# Nanobody side chains at the surface of a DUF1893 protein

The site on this DUF1893 domain-containing protein from Bacillota poses a mixed chemical problem. Aromatic side chains on its strands lie beside a polar loop and charged helical residues, so a binder must cover nonpolar surface while leaving polar groups with partners or access to water. All structures and binding effects described here come from computational prediction, not laboratory measurement.

Target sequence: MKDLELAKESLIQRDLTIAIAKEDKIIFTSTDKGIKPIYTAVLELKEDLRGASIADRVIGRAAAILCKYAGIRKLYTKLISDEAIKILENGSISFFYDESSPYIKNRDKTDMCPVEKLSQEVESPEELIQKISEFLDRMKQRA

Starting nanobody sequence: EVQLVESGGGLVQAGGSLRLSCVASGITSSTNQMAWYRQPPGNERDWVATIKGSRTSYADSVKGRFTVSRDNAKNTLYLQMNSLEPEDTATYYCWDFNNSIWGQGTLVTVSS

Backbone model:
Amino acid sequence: MKDLELAKESLIQRDLTIAIAKEDKIIFTSTDKGIKPIYTAVLELKEDLRGASIADRVIGRAAAILCKYAGIRKLYTKLISDEAIKILENGSISFFYDESSPYIKNRDKTDMCPVEKLSQEVESPEELIQKISEFLDRMKQRA
Amino acid sequence: EVQLVESGGGLVQAGGSLRLSCVASGITSSTNQMAWYRQPPGNERDWVATIKGSRTSYADSVKGRFTVSRDNAKNTLYLQMNSLEPEDTATYYCWDFNNSIWGQGTLVTVSS
Repeated sequence: MKDLELAKESLIQRDLTIAIAKEDKIIFTSTDKGIKPIYTAVLELKEDLRGASIADRVIGRAAAILCKYAGIRKLYTKLISDEAIKILENGSISFFYDESSPYIKNRDKTDMCPVEKLSQEVESPEELIQKISEFLDRMKQRA
Repeated sequence: EVQLVESGGGLVQAGGSLRLSCVASGITSSTNQMAWYRQPPGNERDWVATIKGSRTSYADSVKGRFTVSRDNAKNTLYLQMNSLEPEDTATYYCWDFNNSIWGQGTLVTVSS
């Protein structure tokens, strides 16, 4: 539980979007929004995420699948979607949240988050990772 | 200061039942999110169940056999454990997420 407390405190005190802790150390942080931070952490840290604790401002279905795939053991979030709860509630990840919502909205709060929509079509973590890669590539081309 | 005290552990035969209690004292903030964990001998603490308001969540290994509940008037968290197996042998801890505190634990031994 010390790692989860460290991650949560870092998230709040440093105004981060994500903080990941393991073995009494912060091993990843970001202020970027959306799926990119957790996706990047999964690809770059790989086995170092096994048993880690994560604090994230918003957890949707895609992020929950990635957390299970990475072997995360403890999770805190300020906002969680009902679909993410369904992914997490009967597994091995202990999770805590401040508020829940039927789904995660886009940044304008006018529709469902694009990654939330995309994740509903996915049956496996490997397929999800590929679709997120394609999504992020499209976002780079628009910037 | 918030303190948690577990009780109800003991020796039980496989297939038996126990009910654990976790009494909270000194609460000055919401204890809306509480959890049970267990530490088998020689192993790390594993998540068992969480309760937030009326919502409960369970580890796969205990689903259908264990039930977490809370009596807010008594500031007490319960874990009803049915169909106990030797693999359920562990020290059981309650955890208050809001206050970031553990109880001292109560030992459950399930004999075959």

Numbering is sequential along each chain and does not follow an antibody scheme. Each design is made from the best design so far and compared with it.

## The CDR loops around target Phe96 and Tyr97

The first design carries Y58L/F97V. Binder Tyr58, in CDR2, forms a main-chain hydrogen bond with target Glu89, while binder Phe97, in CDR3, rests against target Lys8, Tyr76 and Phe96. The predicted result for Y58L/F97V is a large loss of binding. The variant cannot be placed reliably on the target. Valine may be too short to span the surface that the ring covers, although the two replacements cannot be judged separately.

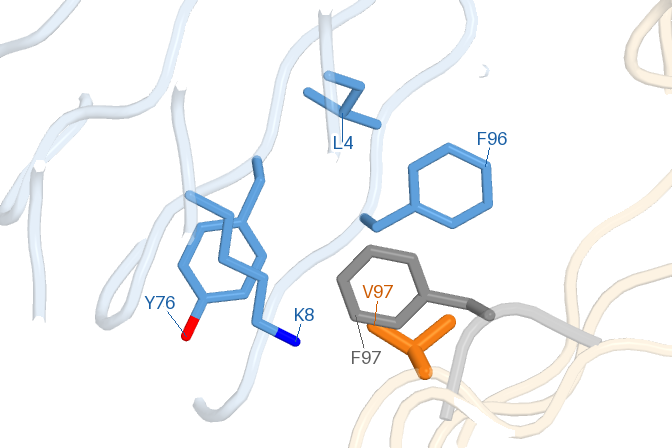
The F97V site, with the old side chain in gray, the new one in orange, and target Leu4, Lys8, Tyr76 and Phe96 in blue. Dashes in these pictures mark polar contacts in a single prediction; the text goes by what most predictions agree on, which may be fewer bonds.

A35N/F97I replaces the same ring together with CDR1 Ala35, which also touches target Phe96. The sequence containing this pair is predicted to bind far more loosely, and its position on the target is uncertain. A polar amide beside target Phe96 could be costly, as could the exchange of a flat ring for a branched chain.

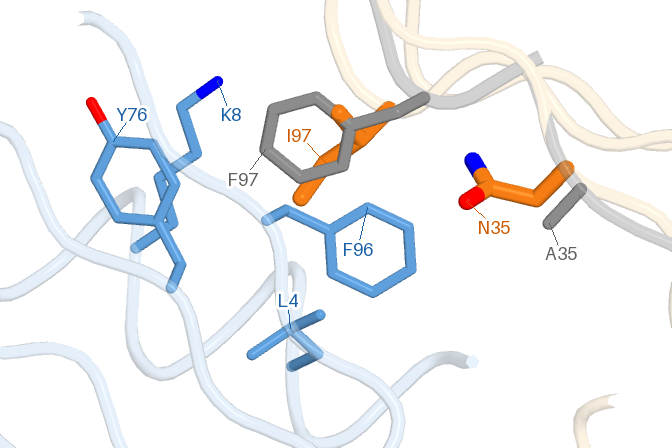
A35N/F97I with target Leu4, Lys8, Tyr76 and Phe96.

K52Y puts an aromatic ring in place of CDR2 Lys52, which lies against target Tyr97. The modelled interaction loses much of its strength relative to the starting design. No dependable arrangement emerges, so the contacts cannot show whether the added bulk or the missing charge matters in this setting.

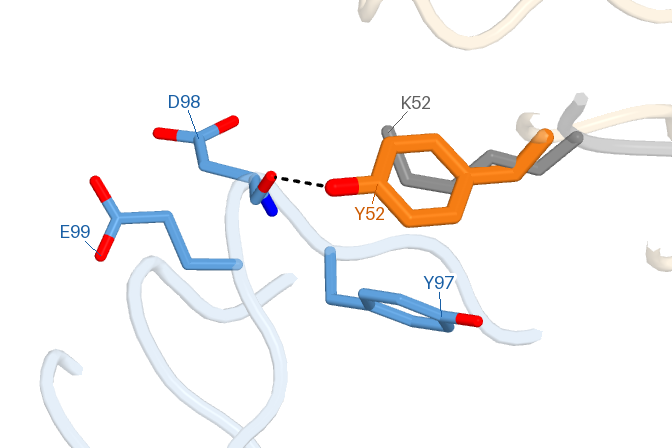
K52Y beside target Tyr97, Asp98 and Glu99.

K52R keeps the positive charge beside target Tyr97 but spreads it over a broad guanidinium group. Predicted binding after K52R is reduced, though less severely than with tyrosine. This complex is also poorly defined, and charge alone appears insufficient to reproduce the fit of lysine.

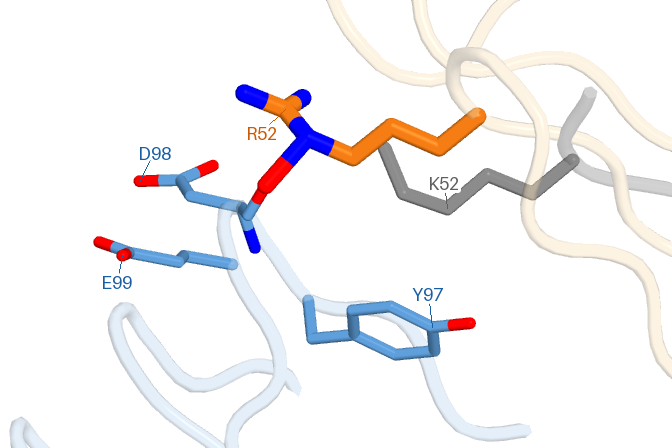
K52R beside target Tyr97, Asp98 and Glu99.

Y58N/F97L again changes binder Tyr58, by target Glu89, and binder Phe97, by target Lys8, Tyr76 and Phe96. The computed result is a large loss of binding, with no trustworthy docking geometry. Leucine preserves hydrophobicity but lacks a flat aromatic face, which may matter here. Asparagine at position 58 could also contribute.

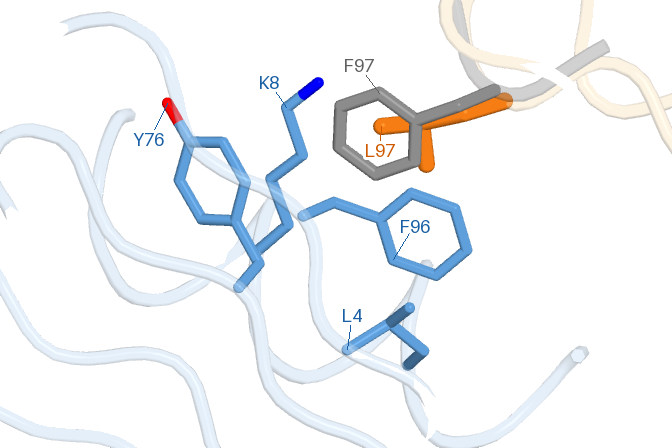
F97L among target Leu4, Lys8, Tyr76 and Phe96.

S100N alters CDR3 Ser100, which forms a hydrogen bond with target Glu5. The sequence containing S100N is expected to bind much more loosely, and its contacts cannot be assigned. Asparagine can also donate hydrogen bonds, so the difficulty may lie in its greater length and different geometry.

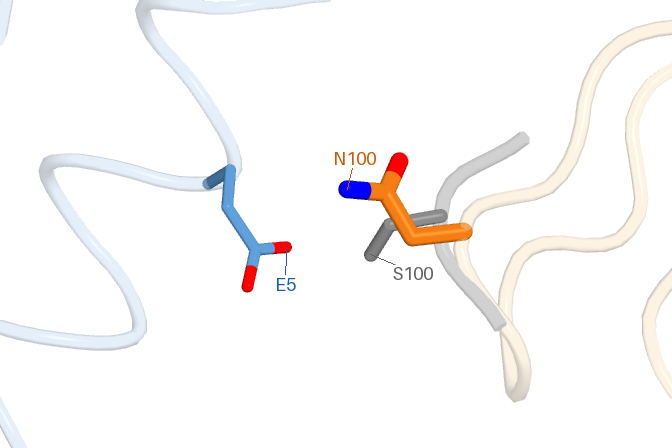
S100N next to target Glu5.

F97I on its own removes the binder ring that meets target Lys8, Tyr76 and Phe96. The predicted interaction is far weaker than that of the starting design, which remains the best so far. The variant has no well-defined placement. F97I thus needs no help from A35N to produce a large loss, suggesting that a branched aliphatic chain cannot stand in for phenylalanine.

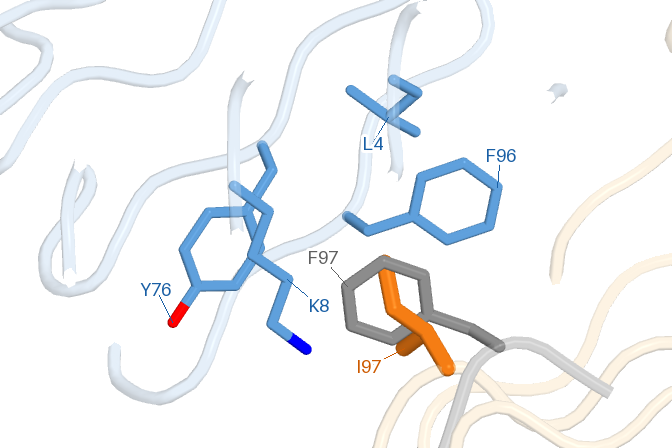
F97I alone, with target Leu4, Lys8, Tyr76 and Phe96.

## CDR2 along target Glu89 to Ser92

A59H enlarges CDR2 Ala59, which only grazes Gly91 in the target loop. Predicted binding after A59H is greatly improved, and this becomes the best design so far. Binder His59 settles against target Ser92, while framework Tyr37 gives up its close packing with target Ser94. The imidazole probably helps by reaching loop surface that a methyl group cannot, and its polarity suits such a neighbourhood.

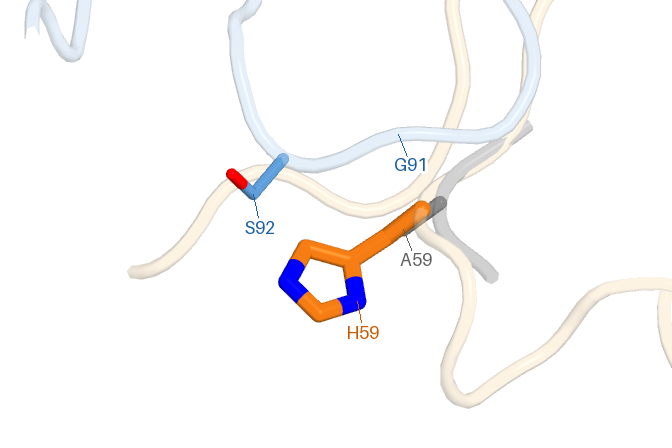
A59H beside target Gly91 and Ser92.

With His59 carried forward, S57E changes CDR2 Ser57, which sits against target Glu89 and Phe95. The prediction for S57E is a large loss of binding, without a credible bound arrangement. A longer, negatively charged side chain would plausibly crowd this spot and repel target Glu89.

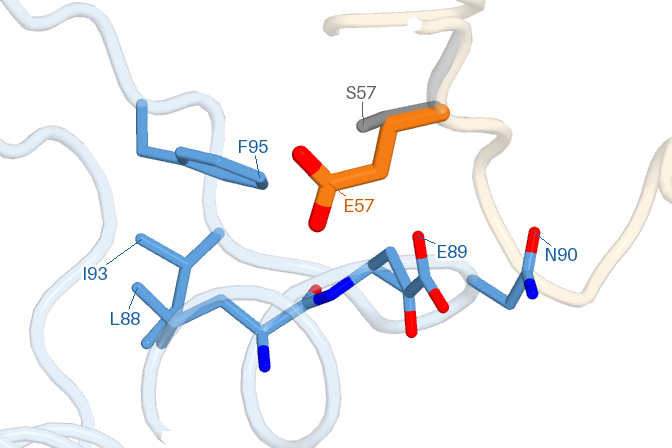
S57E laid onto the earlier design's pose, near target Glu89, Asn90, Ile93 and Phe95.

Y58E/F97Y adds an acid in CDR2 and a ring hydroxyl in CDR3. The backbone of binder Tyr58 now hydrogen-bonds to target Asn90 and Gly91, and binder Phe97 still meets target Lys8, Tyr76 and Phe96. This sequence is predicted to bind far more loosely, and its orientation is unresolved. The hydroxyl may fit poorly, or the acid may be repelled by nearby target Glu89, but this design does not distinguish the two.

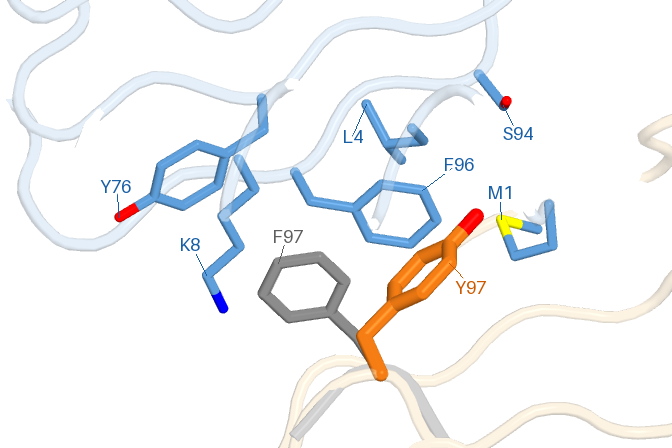
F97Y superimposed on the earlier design's pose, with target residues including Lys8, Tyr76 and Phe96.

## CDR2 facing target Phe95, Tyr97 and Asp82

K52Y/Y58H revisits two CDR2 positions. In the His59 background, binder Lys52 touches target Tyr97 and hydrogen-bonds to its backbone, while binder Tyr58 has its main-chain bonds to target Asn90 and Gly91. The modelled interaction gains strength over the best design so far, and both replacements are kept.

Binder Tyr52 lies against target Phe95 and Tyr97 and forms a hydrogen bond with the Phe95 backbone. Binder His58 only brushes target Glu89, Asn90 and Gly91, and a salt bridge between framework Asp46 and target Arg73 disappears. The wider aromatic contact may outweigh these losses. Since K52Y alone is strongly unfavorable in the starting design, its value seems to depend on His58, His59 or both.

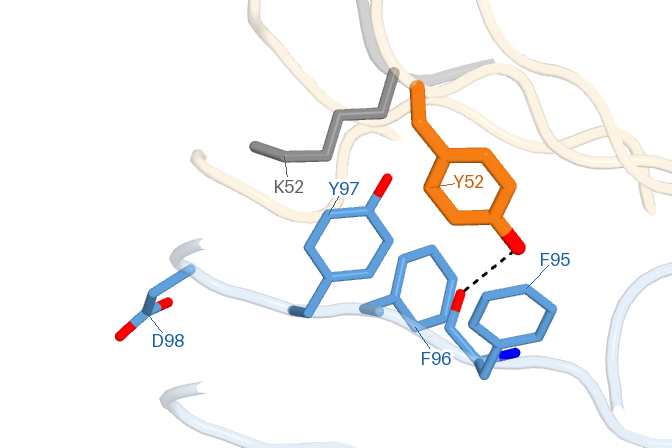
K52Y with target Phe95, Phe96, Tyr97 and Asp98.

R55Q neutralizes CDR2 Arg55, which forms a salt bridge with target Asp82 and leans on target Ile85. Computed binding after R55Q is sharply reduced, and no reliable complex emerges. Glutamine may be costly because it retains polar bulk that must be accommodated while offering no charge pairing in return.

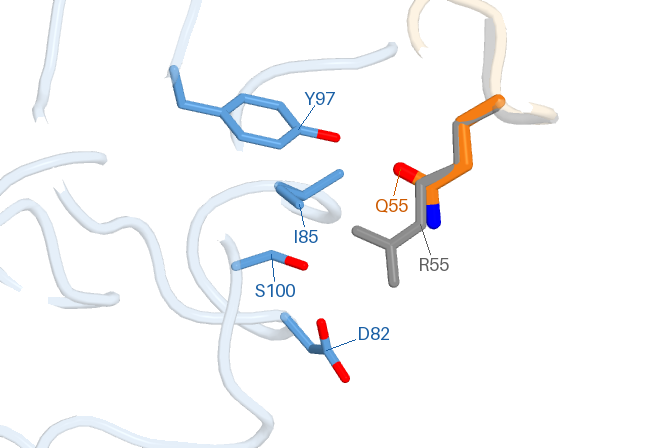
R55Q laid onto the earlier design's pose, with target Asp82, Ile85, Tyr97 and Ser100.

M34L/R55G removes that arginine side chain from beside target Asp82 and Ile85 and also changes CDR1 Met34, which has no persistent target contact. The predicted result is a gain in binding, and both replacements are carried forward. Neither Leu34 nor Gly55 engages the target consistently, so contacts do not explain the gain. Glycine might ease the CDR2 turn, or leucine might adjust the nanobody core. In either case, the salt bridge to target Asp82 is dispensable in this combination.

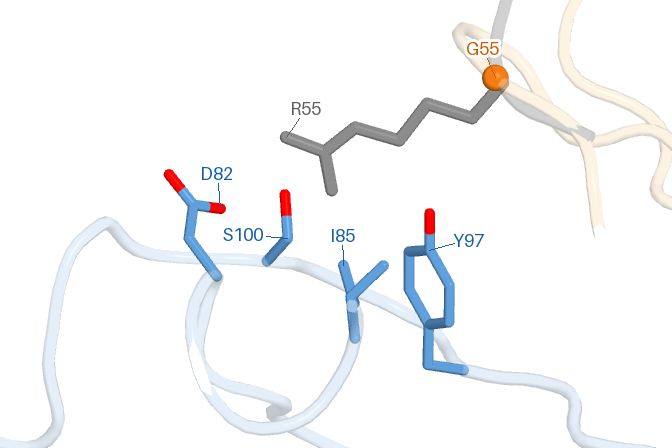
R55G with target Asp82, Ile85, Tyr97 and Ser100.

Y52K restores the original lysine in place of the binder tyrosine that contacts target Phe95 and Tyr97. The sequence containing Y52K is predicted to bind much more loosely. Lys52 still touches target Tyr97 but makes neither the packing contact nor the backbone hydrogen bond with target Phe95. This single replacement isolates the value of Tyr52 in the current background and points to its reach toward Phe95 as the likely reason.

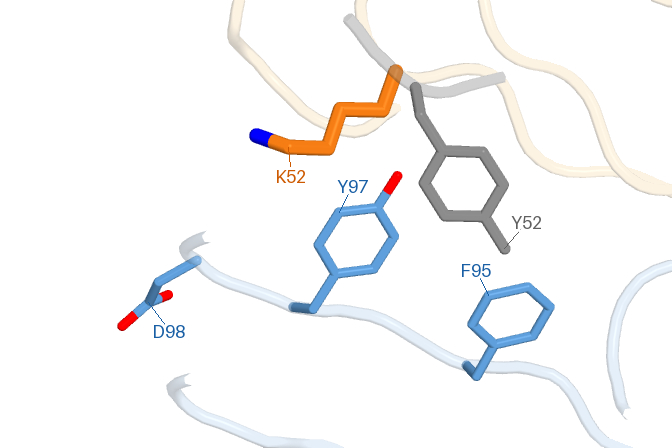
Y52K beside target Phe95, Tyr97 and Asp98.

S54A removes the hydroxyl of CDR2 Ser54, which makes only glancing contact with target Tyr97. The modelled interaction keeps roughly the strength of the best design so far, and the replacement is not adopted. Ala54 is just as peripheral, suggesting that the hydroxyl contributes little.

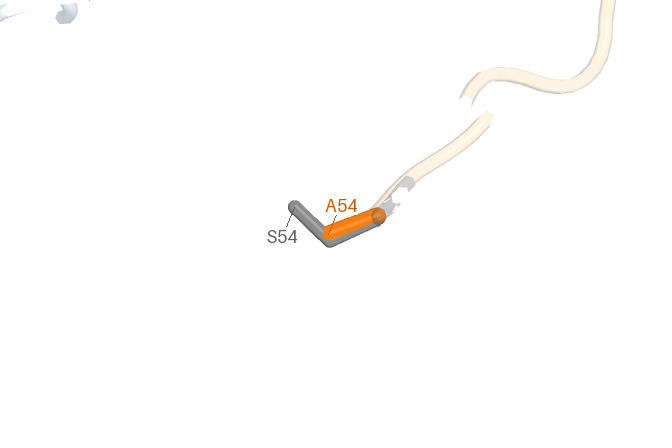
S54A, with no target residue close enough to be drawn.

Y52H/S54G trims the same serine and puts a smaller ring in place of binder Tyr52, against target Phe95 and Tyr97. Predicted binding after this pair is about unchanged, so Tyr52 and Ser54 stay. His52 contacts both target residues without the backbone hydrogen bond, and Gly54 makes no lasting contact. Ring packing may therefore matter more than that bond, although compensation by glycine cannot be excluded.

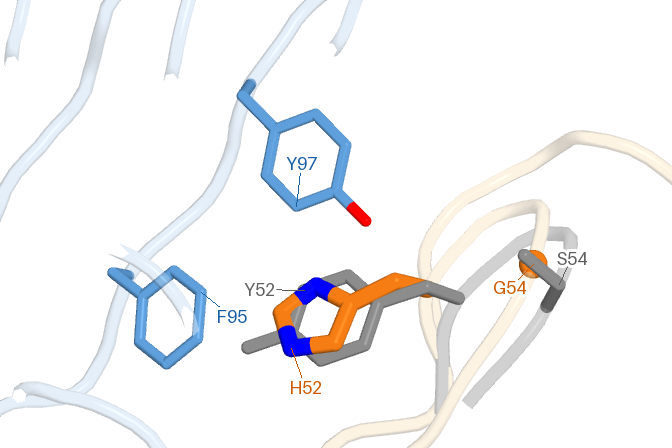
Y52H/S54G with target Phe95 and Tyr97.

## CDR3 beside target Glu5

S100Y places a large phenol at binder Ser100, the hydrogen-bond partner of target Glu5. The prediction for S100Y is a large loss of binding, and the variant finds no convincing position on the target. Tyrosine keeps a hydroxyl but holds it much farther from the backbone. Together with S100N, this suggests that the site suits a short hydrogen-bond donor.

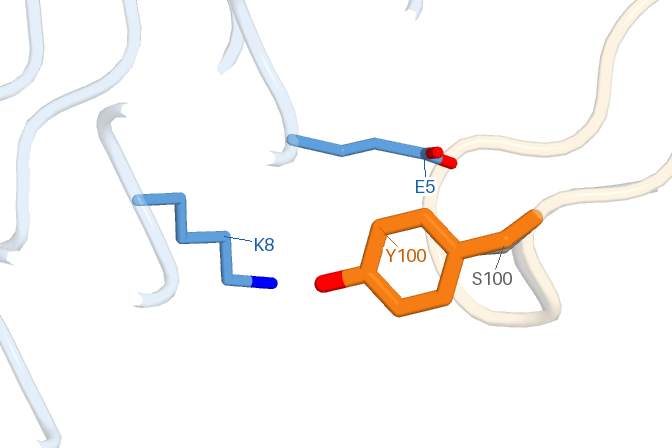
S100Y overlaid on the earlier design's pose, near target Glu5 and Lys8.

## The whole interface

The best design overall carries M34L/K52Y/R55G/Y58H/A59H and is predicted to bind far better than the starting nanobody, with a confidently modelled interface.

Final sequence: EVQLVESGGGLVQAGGSLRLSCVASGITSSTNQLAWYRQPPGNERDWVATIYGSGTSHHDSVKGRFTVSRDNAKNTLYLQMNSLEPEDTATYYCWDFNNSIWGQGTLVTVSS

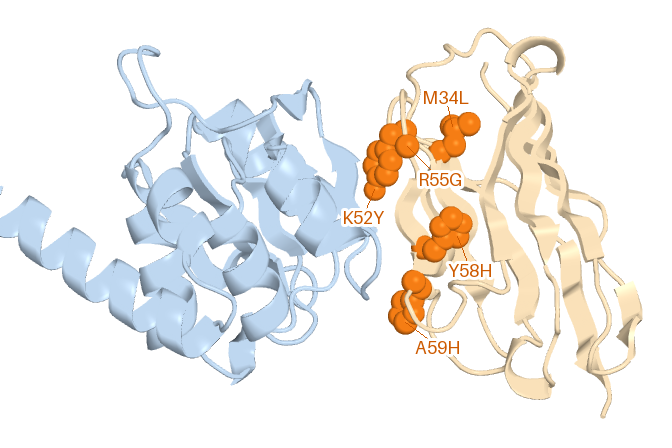
The final complex, with the target in pale blue, the binder in pale orange and the side chains that differ from the start as orange spheres.

The predictions favor a binder that covers the target strand from Ser94 to Tyr97 with a largely uncharged, ring-rich surface. Binder Gln33, Ala35, Thr50, Trp95 and Phe97 surround target Phe96, while binder Gln33 and Tyr37 hydrogen-bond to the target's Tyr97 backbone and Ser94, respectively. Binder Trp47 covers target Ser92 to Ser94, and binder Tyr37, Trp95 and Trp102 meet target Met1. Binder Asp60 and Lys63 contact the target loop at Gly91 and Asn90. Most of these positions are never varied, so their importance is inferred from contacts alone.

Among the varied binder positions, the predictions favor phenylalanine at 97, small serines at 57 and 100, and histidine at 59 to reach target Ser92. With His58 and His59 present, position 52 prefers a ring that spans target Phe95 and Tyr97. Position 54 tolerates small alternatives, and glycine at 55 is favored in combination with Leu34. The changes they disfavor are an aliphatic chain at 97, larger residues at 100, glutamate at 57 beside target Glu89, and glutamine at 55.